The site on ribosome-associated protein YbcJ poses a problem of mixed chemistry: methionines and aromatic rings lie close to acidic side chains and exposed backbone. A binder must cover the nonpolar surface while leaving the polar groups access to partners or water. Here the binder is an antibody Fv, and each mutant is compared with the parent, the best design up to that point. All structures and outcomes are computed predictions, untested by experiment.

Target: MATFSLGDHPHVDLCDLMKLEGWVESGAMAKIMISGGHVTVNGVKETRKRCKIVAGQKVEFDGESVTVTA

Starting Fv: VH: EVQLVQSGAEVKKPGSSVKVSCKASGGTSKKAIVSWVRQAPGQGLEWMGGILLIYGITNYAQKFQGRVTITADESTSTAYMELSSLRSEDTAVYYCARGPVDRSRGSVSWGQGTLVTVSS VL: NFMLTQPHSVSESPGKTVTISCTRSSGSIGSRFIYWYQQRPGSAPTTVIYRTDERMSGVPDRFSGSIDSSSNSASLTISGLKTEDEADYYCQSATEEVLGLVFGGGTKLTVL

This is the structural model for those sequences.
């Protein structure tokens, strides 16, 4: 299972996480996919483009997943 | 594995339009992007524009804005690129390429190319 | 946006190793995946490297991809060169625009 470390940050925006994971070519594409209901956080559809993702949460898109860690 | 088959070569007069098709075969996801890329004789690859299939969202390179239209027909799994107001400089091989929105998962499939010759 | 710059041509002898560079003009090379395409004369491009360093299925392990942050470049390395490797090679990255792509200018590899 892939992980994403927050490092010193308390959270990451959902659209930024998708871009950093390389799941989308741009933040604009991330926002389109999120608002379209294609992304889940802990198994629940999330449509808020700037949803703050914190340690312990699992994000899924199009068969890919990442678990955020501290 | 998605295979892409493009329409045949065309000879066009300056000022006319051309519409090239790109038919996908095999199981294909609507969360895919079709890109159109051209290659003039002896030159490199040049991005023209693309379409996000699930929503029909398009974007075009500034150079082609106003002359290019990209569409898709879900029922036939076919994407189209139409280039208007043709000039001799538009003589090129036109490729479609298809890949997933999630670039971490996927390679791009290429069509075989369509030669468009613009001559008087 | 940014440009990807490749050498116009490279050449090397069979059995040797060649490296083709792809330098990004602005912004970090590591911010996007780099794809490498091989195009033989008269043929459509085919993908040899995706995700910067992953080989496509069926591509020999003598092909490899890498990045170098200090030179802000990606590289395609082909070891054990064979005459069949003679082709044009293009790097490609996404831009910040929705659906936007940028290609390097292409490198003609000659195997002498």
């Amino acid at each position: 299972m892939a992980t994403f470390s927050l490092g010193d940050h308390p959270h990451v925006d959902l659209c930024d996480l998708m871009k950093l994971e390389g799941w989308v070519e741009s933040g604009a594409m991330a926002k389109i996919m999120i608002s379209g209901g294609h992304v889940t956080v802990n198994g629940v559809k999330e449509t808020r483009k700037r949803c703050k993702i914190v340690a312990g949460q699992k994000v899924e898109f199009d068969g890919e997943s990442v678990t955020v860690t501290a | 594995e998605v295979q892409l088959v493009q329409s045949g070569a065309e000879v066009k007069k300056p000022g006319s339009s051309v519409k090239v098709s790109c038919k996908a075969s095999g199981g294909t996801s609507k969360k895919a992007i079709v890109s159109w890329v051209r290659q003039a004789p002896g030159q490199g690859l040049e991005w023209m524009g693309g379409i996000l299939l699930i929503y029909g969202i398009t974007n075009y390179a500034q150079k082609f804005q106003g002359r290019v239209t990209i569409t898709a027909d879900e029922s036939t799994s076919t994407a189209y690129m139409e280039l208007s107001s043709l000039r001799s400089e538009d003589t090129a091989v036109y490729y479609c390429a298809r890949g997933p929105v999630d670039r971490s998962r996927g390679s791009v499939s290429w069509g075989q190319g369509t030669l468009v010759t613009v001559s008087s | 946006n940014f440009m990807l710059t490749q050498p116009h041509s490279v050449s090397e002898s069979p059995g040797k190793t060649v490296t083709i560079s792809c330098t990004r003009s602005s912004g970090s090379i590591g911010s996007r995946f780099i794809y490498w395409y091989q195009q033989r004369p008269g043929s459509a491009p085919t993908t040899v490297i995706y995700r910067t360093d992953e080989r496509m299925s069926g591509v020999p392990d003598r092909f490899s991809g890498s990045i170098d942050s200090s030179s802000n470049s990606a590289s395609l390395t082909i070891s054990g060169l064979k005459t069949e490797d003679e082709a044009d090679y293009y790097c490609q990255s996404a831009t910040e625009e929705v659906l936007g792509l940028v290609f390097g200018g292409g490198t003609k590899l000659t195997v002498l």

Numbering is sequential along each chain, with no antibody scheme applied. Binder residues are marked heavy or light; unmarked residues belong to the target.

## Heavy K31L

Heavy K31, in CDR-H1, rests against target H38 and forms a salt bridge with D62. The predicted verdict on heavy K31L is greatly improved binding. Leucine gives up the bridge but touches M33, H38 and F61, while heavy R105 switches its salt bridge from E64 to D62. A nonpolar side chain probably suits this methionine and aromatic patch better. This mutant becomes the parent.

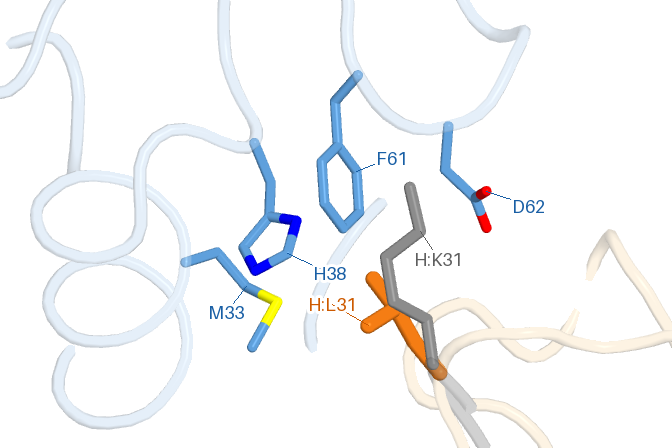
Heavy K31L near M33, H38, F61 and D62, with the old side chain gray, the new one orange and target residues blue. Here and below, any dashes link polar atoms that lie close in one sampled model; only those that persist from model to model count as bonds in the text.

## Heavy I54S/R103Y

Heavy I54, in CDR-H2, grazes H38, and heavy R103, in CDR-H3, grazes E25. Under heavy I54S/R103Y, the modelled interface becomes much weaker. Serine makes no lasting contact, while tyrosine lies against E25 and neighbouring residues gain some packing. These contacts do not explain the loss, and neither edit can be blamed alone.

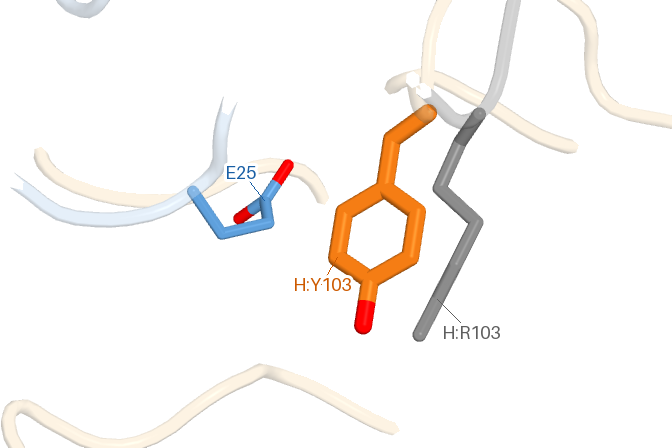
Heavy R103Y beside target E25.

## Heavy V101M

Heavy V101, in CDR-H3, sits against the helical residues M29 and M33. Methionine here is predicted to reduce binding sharply. It keeps both contacts and extends to V24 and F61. Extra reach therefore does not ensure a better fit; the longer, more flexible chain may crowd the site.

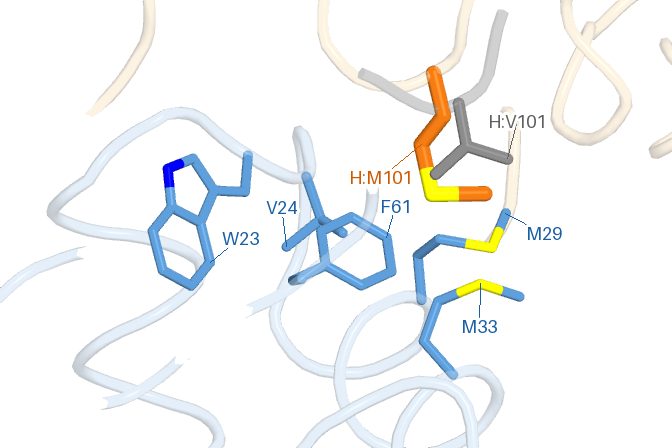
Heavy V101M among target V24, M29, M33 and F61.

## Light Y35N

Light Y35, in CDR-L1, lies against E25 and hydrogen-bonds to it. With light Y35N, computed binding deteriorates relative to the parent. Asparagine has no steady contact with the target, probably because it is too short to stand in for the phenol.

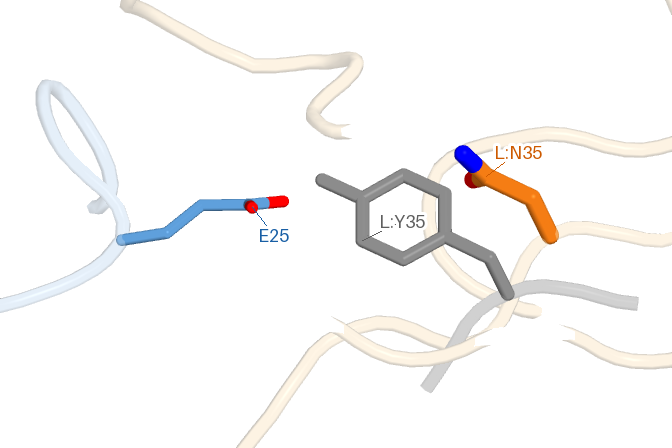
Light Y35N beside target E25.

## Light E96D

Light E96, in CDR-L3, forms a salt bridge with K19. The light E96D form is expected to grip the target about as tightly as the parent. The shorter aspartate loses the bridge and only brushes K19, S26 and A28, suggesting that this ion pair contributes little. The parent keeps glutamate.

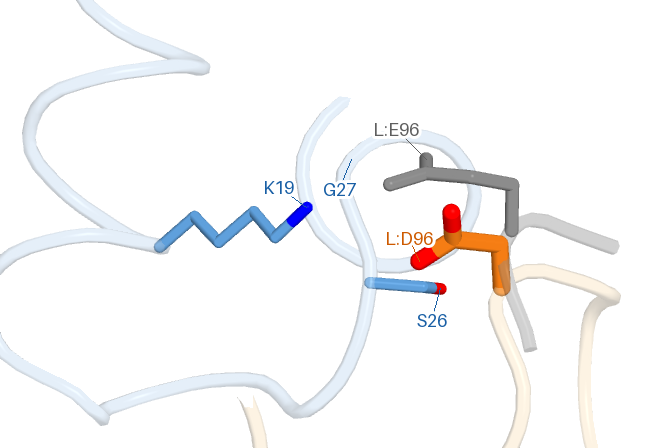
Light E96D near target K19, S26 and G27.

## Heavy D102K

Heavy D102, in CDR-H3, touches W23 and sits near the similarly charged E64. The verdict on heavy D102K is essentially unchanged predicted binding. Lysine pairs with E64, contacts F61 and hydrogen-bonds to the D62 backbone, while heavy L31 loses F61. That loss, or the cost of desolvating lysine, may offset the gains. The edit is not kept.

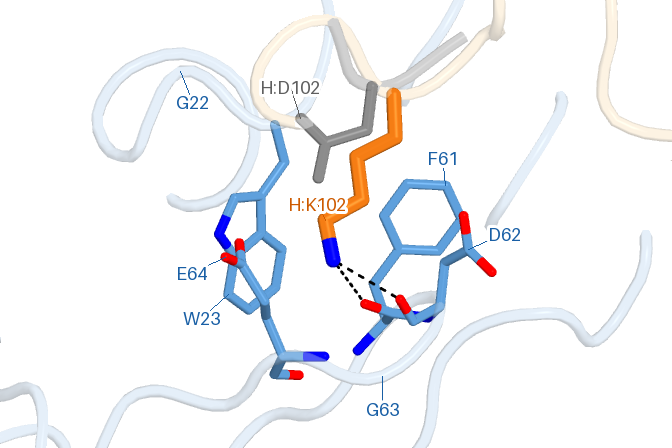
Heavy D102K near target W23, F61, D62 and E64.

## Heavy D102N/S104Y

Heavy D102 still lies by W23 and E64, and nearby heavy S104 hydrogen-bonds to E64. Under heavy D102N/S104Y, the predicted interface becomes stronger. Asparagine touches F61 and hydrogen-bonds to E64 and the D62 backbone, while tyrosine covers G22, W23 and E64. Between them, heavy R103 gains a backbone hydrogen bond with W23. Relief of repulsion and added aromatic packing may both help, though neither edit is isolated. Both pass into the new parent.

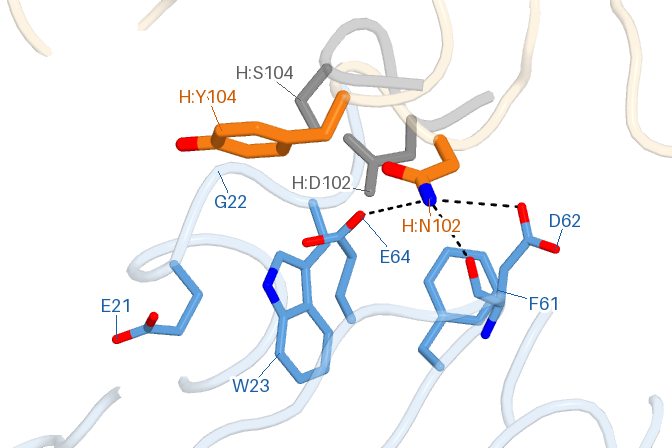
Heavy D102N/S104Y near target G22, W23, F61, D62 and E64.

## Heavy V101W

In this parent, heavy V101 still meets M29 and M33. Tryptophan in its place greatly reduces computed binding. No reliable bound arrangement emerges, so contacts cannot be assigned, but the indole is plausibly too large for the space.

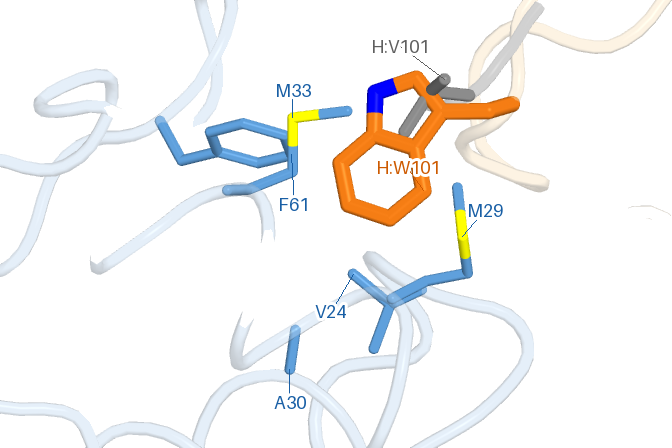
Heavy V101W with target V24, M29, M33 and F61.

## Heavy V101Y/N102R

Heavy V101 touches the two methionines, and heavy N102 engages F61, D62 and E64. With heavy V101Y/N102R, predicted binding deteriorates severely. Tyrosine adds a hydrogen bond to E25 and arginine a salt bridge to D62, but heavy R103 loses its hold on W23 and V24. The added bulk may displace the loop, with either edit contributing.

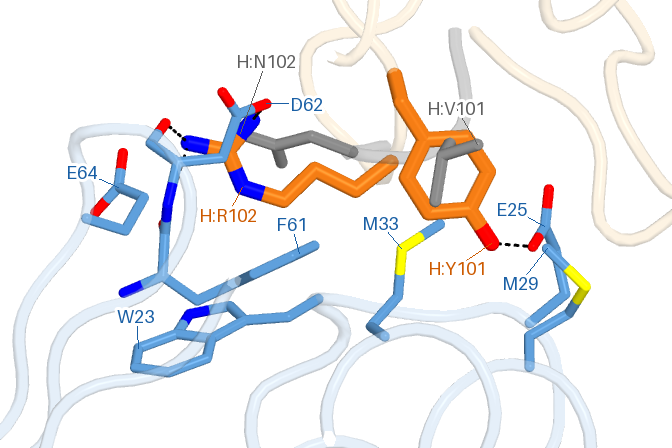
Heavy V101Y/N102R among target W23, E25, M29, M33 and D62.

## Light Y35F

Light Y35 has no steady target contact in the current parent, although it reaches E25 in the previous one. The light Y35F form is expected to grip less tightly. Phenylalanine also makes no stable contact, and heavy N102 loses its hydrogen bond to E64. The hydroxyl may bind E25 intermittently or support CDR-H3, but the contacts leave the cause uncertain.

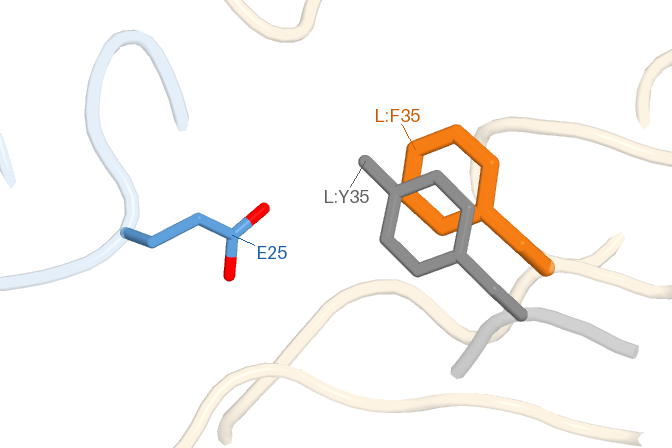
Light Y35F near target E25.

## Heavy R103M

Heavy R103 lies along W23, V24 and E25, with a backbone hydrogen bond to W23 and a salt bridge to E25. The computed verdict on heavy R103M is roughly unchanged binding. Methionine preserves everything except the bridge, so the charge appears dispensable. The parent stays as it is.

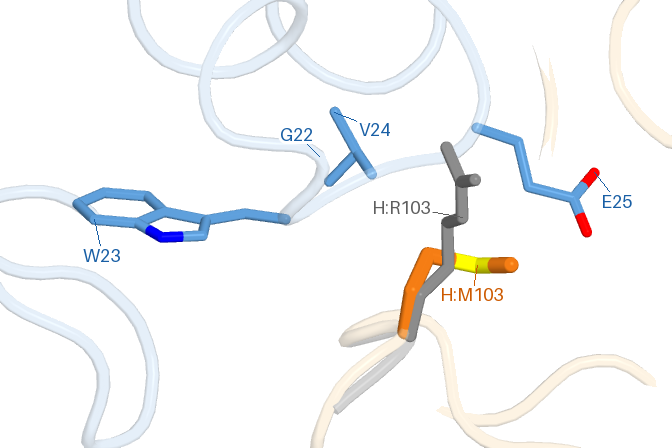
Heavy R103M along target W23, V24 and E25.

## Heavy Y55L

Heavy Y55, in CDR-H2, leans on I32 and hydrogen-bonds to H38 and the G36 backbone. Under heavy Y55L, the modelled interface becomes weaker. Leucine only skims I32 and can make neither bond. This spot seems to favor a ring with a polar tip.

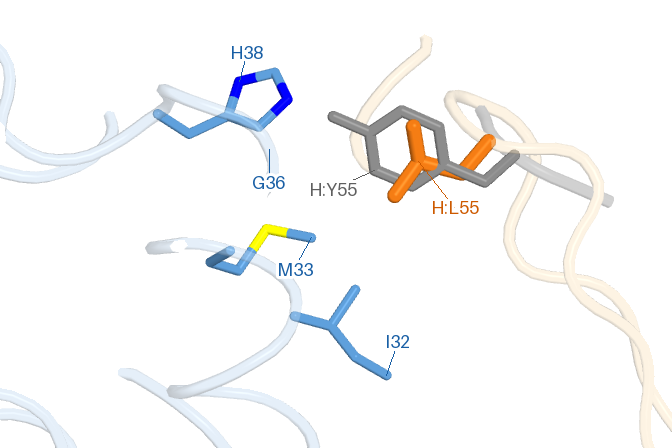
Heavy Y55L near target I32, G36 and H38.

## Heavy I57S

Heavy I57, in the same loop, also touches I32. Replacing it with serine does essentially nothing to predicted binding. The contact disappears, which suggests that it is peripheral. Isoleucine remains in the parent.

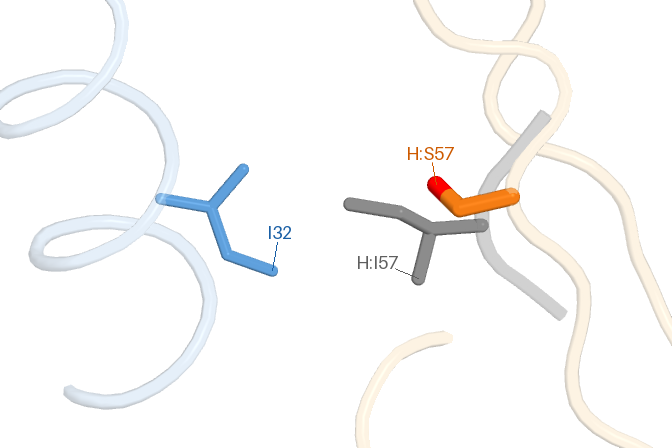
Heavy I57S beside target I32.

## Heavy V101L

Heavy V101 presents a compact, branched side chain to M29 and M33. With heavy V101L, computed binding declines. Leucine reaches V24 and F61 as well, but the hydrogen bonds from heavy N102 to E64 and from heavy R103 to W23 vanish. Even one extra carbon appears enough to unsettle the loop.

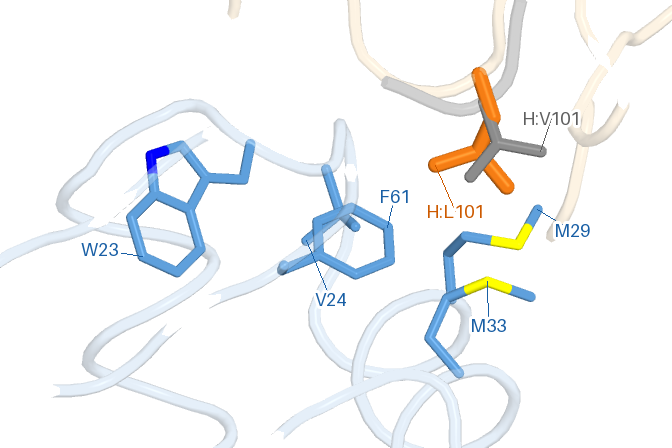
Heavy V101L among target V24, M29, M33 and F61.

## Heavy Y104W/light E96D

Heavy Y104 covers G22, W23 and E64, while light E96 pairs with K19. The heavy Y104W/light E96D form is predicted to hold the target less tightly. Tryptophan keeps W23 and E64 and hydrogen-bonds to the backbone of E21 and G22; aspartate loses steady contact. Because light E96D alone is neutral in an earlier parent, tryptophan is the likelier cause, though its contacts do not show why.

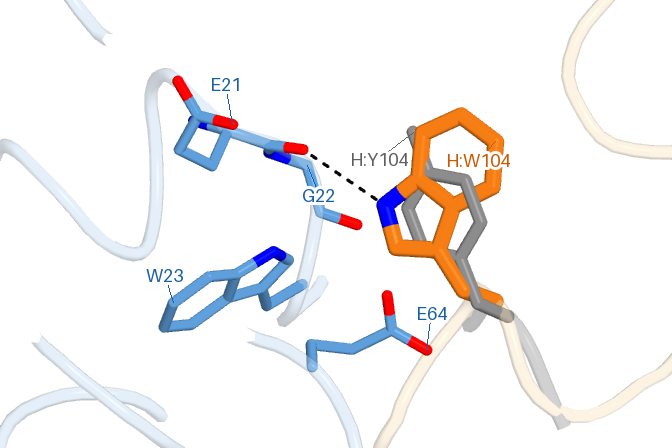
Heavy Y104W near target E21, G22, W23 and E64.

## Heavy R103P

Heavy R103 spans W23 to E25, with its backbone hydrogen bond and salt bridge intact. The predicted verdict on heavy R103P is improved binding. Proline forfeits both polar interactions but stays against all three residues, and heavy N102 gains contact with W23 while losing its bond to E64. The ring may stiffen the loop in a shape that fits the target. This mutant becomes the parent.

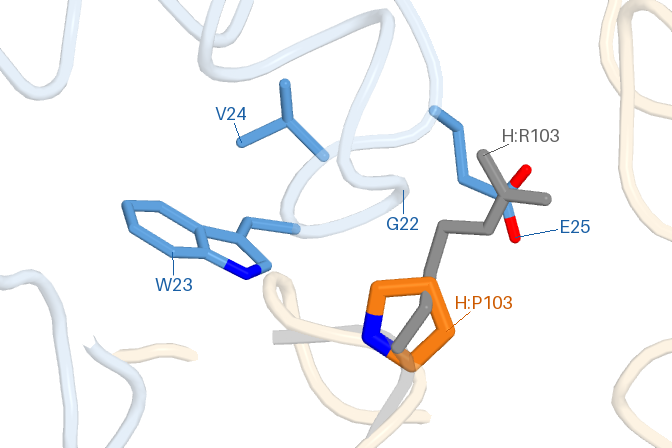
Heavy R103P along target W23, V24 and E25.

## Light R32H

Light R32, in CDR-L1, hydrogen-bonds to the E25 backbone and sits near the positive charge of K19. Under light R32H, the modelled interface becomes neither clearly stronger nor weaker. Histidine keeps the bond and removes the close like charges, and the light S31 backbone gains a bond to K19. The repulsion is probably mild, and the edit is not kept.

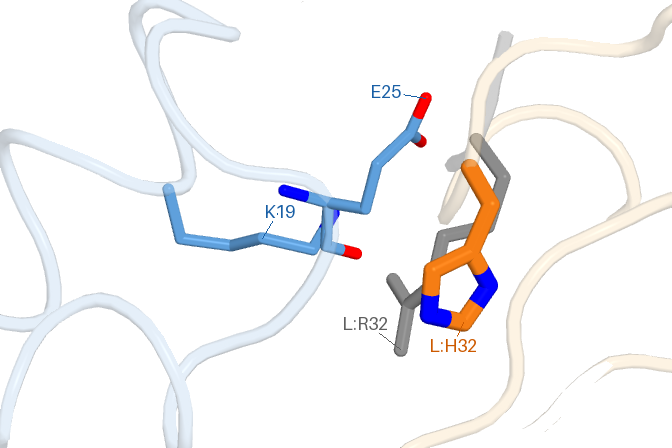
Light R32H near target K19 and E25.

## What the target favors

The best design carries heavy K31L/D102N/R103P/S104Y and the starting light chain. It is predicted to bind far better than the start, with a confidently modelled interface.

Final Fv: VH: EVQLVQSGAEVKKPGSSVKVSCKASGGTSKLAIVSWVRQAPGQGLEWMGGILLIYGITNYAQKFQGRVTITADESTSTAYMELSSLRSEDTAVYYCARGPVNPYRGSVSWGQGTLVTVSS VL: NFMLTQPHSVSESPGKTVTISCTRSSGSIGSRFIYWYQQRPGSAPTTVIYRTDERMSGVPDRFSGSIDSSSNSASLTISGLKTEDEADYYCQSATEEVLGLVFGGGTKLTVL

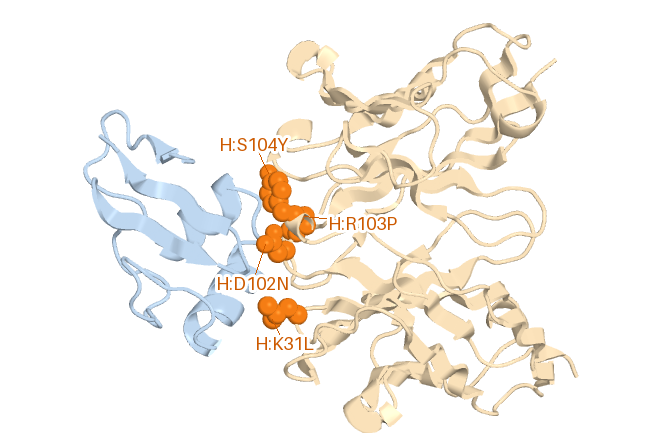
The final complex, with the target pale blue, the binder pale orange and side chains that differ from the start as orange spheres.

On the nonpolar patch around M29 and M33, the predictions favor leucine over lysine at heavy 31 and a compact valine at heavy 101. Against W23 and its acidic surroundings, they favor neutral asparagine at heavy 102 together with tyrosine at heavy 104, and a rigid proline between them. Tyrosine is also preferred at heavy 55 and light 35, where its hydroxyl can reach H38 and E25, respectively.

Heavy 57, light 32 and light 96 each tolerate the single replacement tried. The changes to avoid are a larger side chain at heavy 101, loss of the tyrosine at heavy 55 or light 35, and probably tryptophan at heavy 104. Despite the site's many charges, predicted binding appears to depend more on snug packing and loop shape than on additional salt bridges.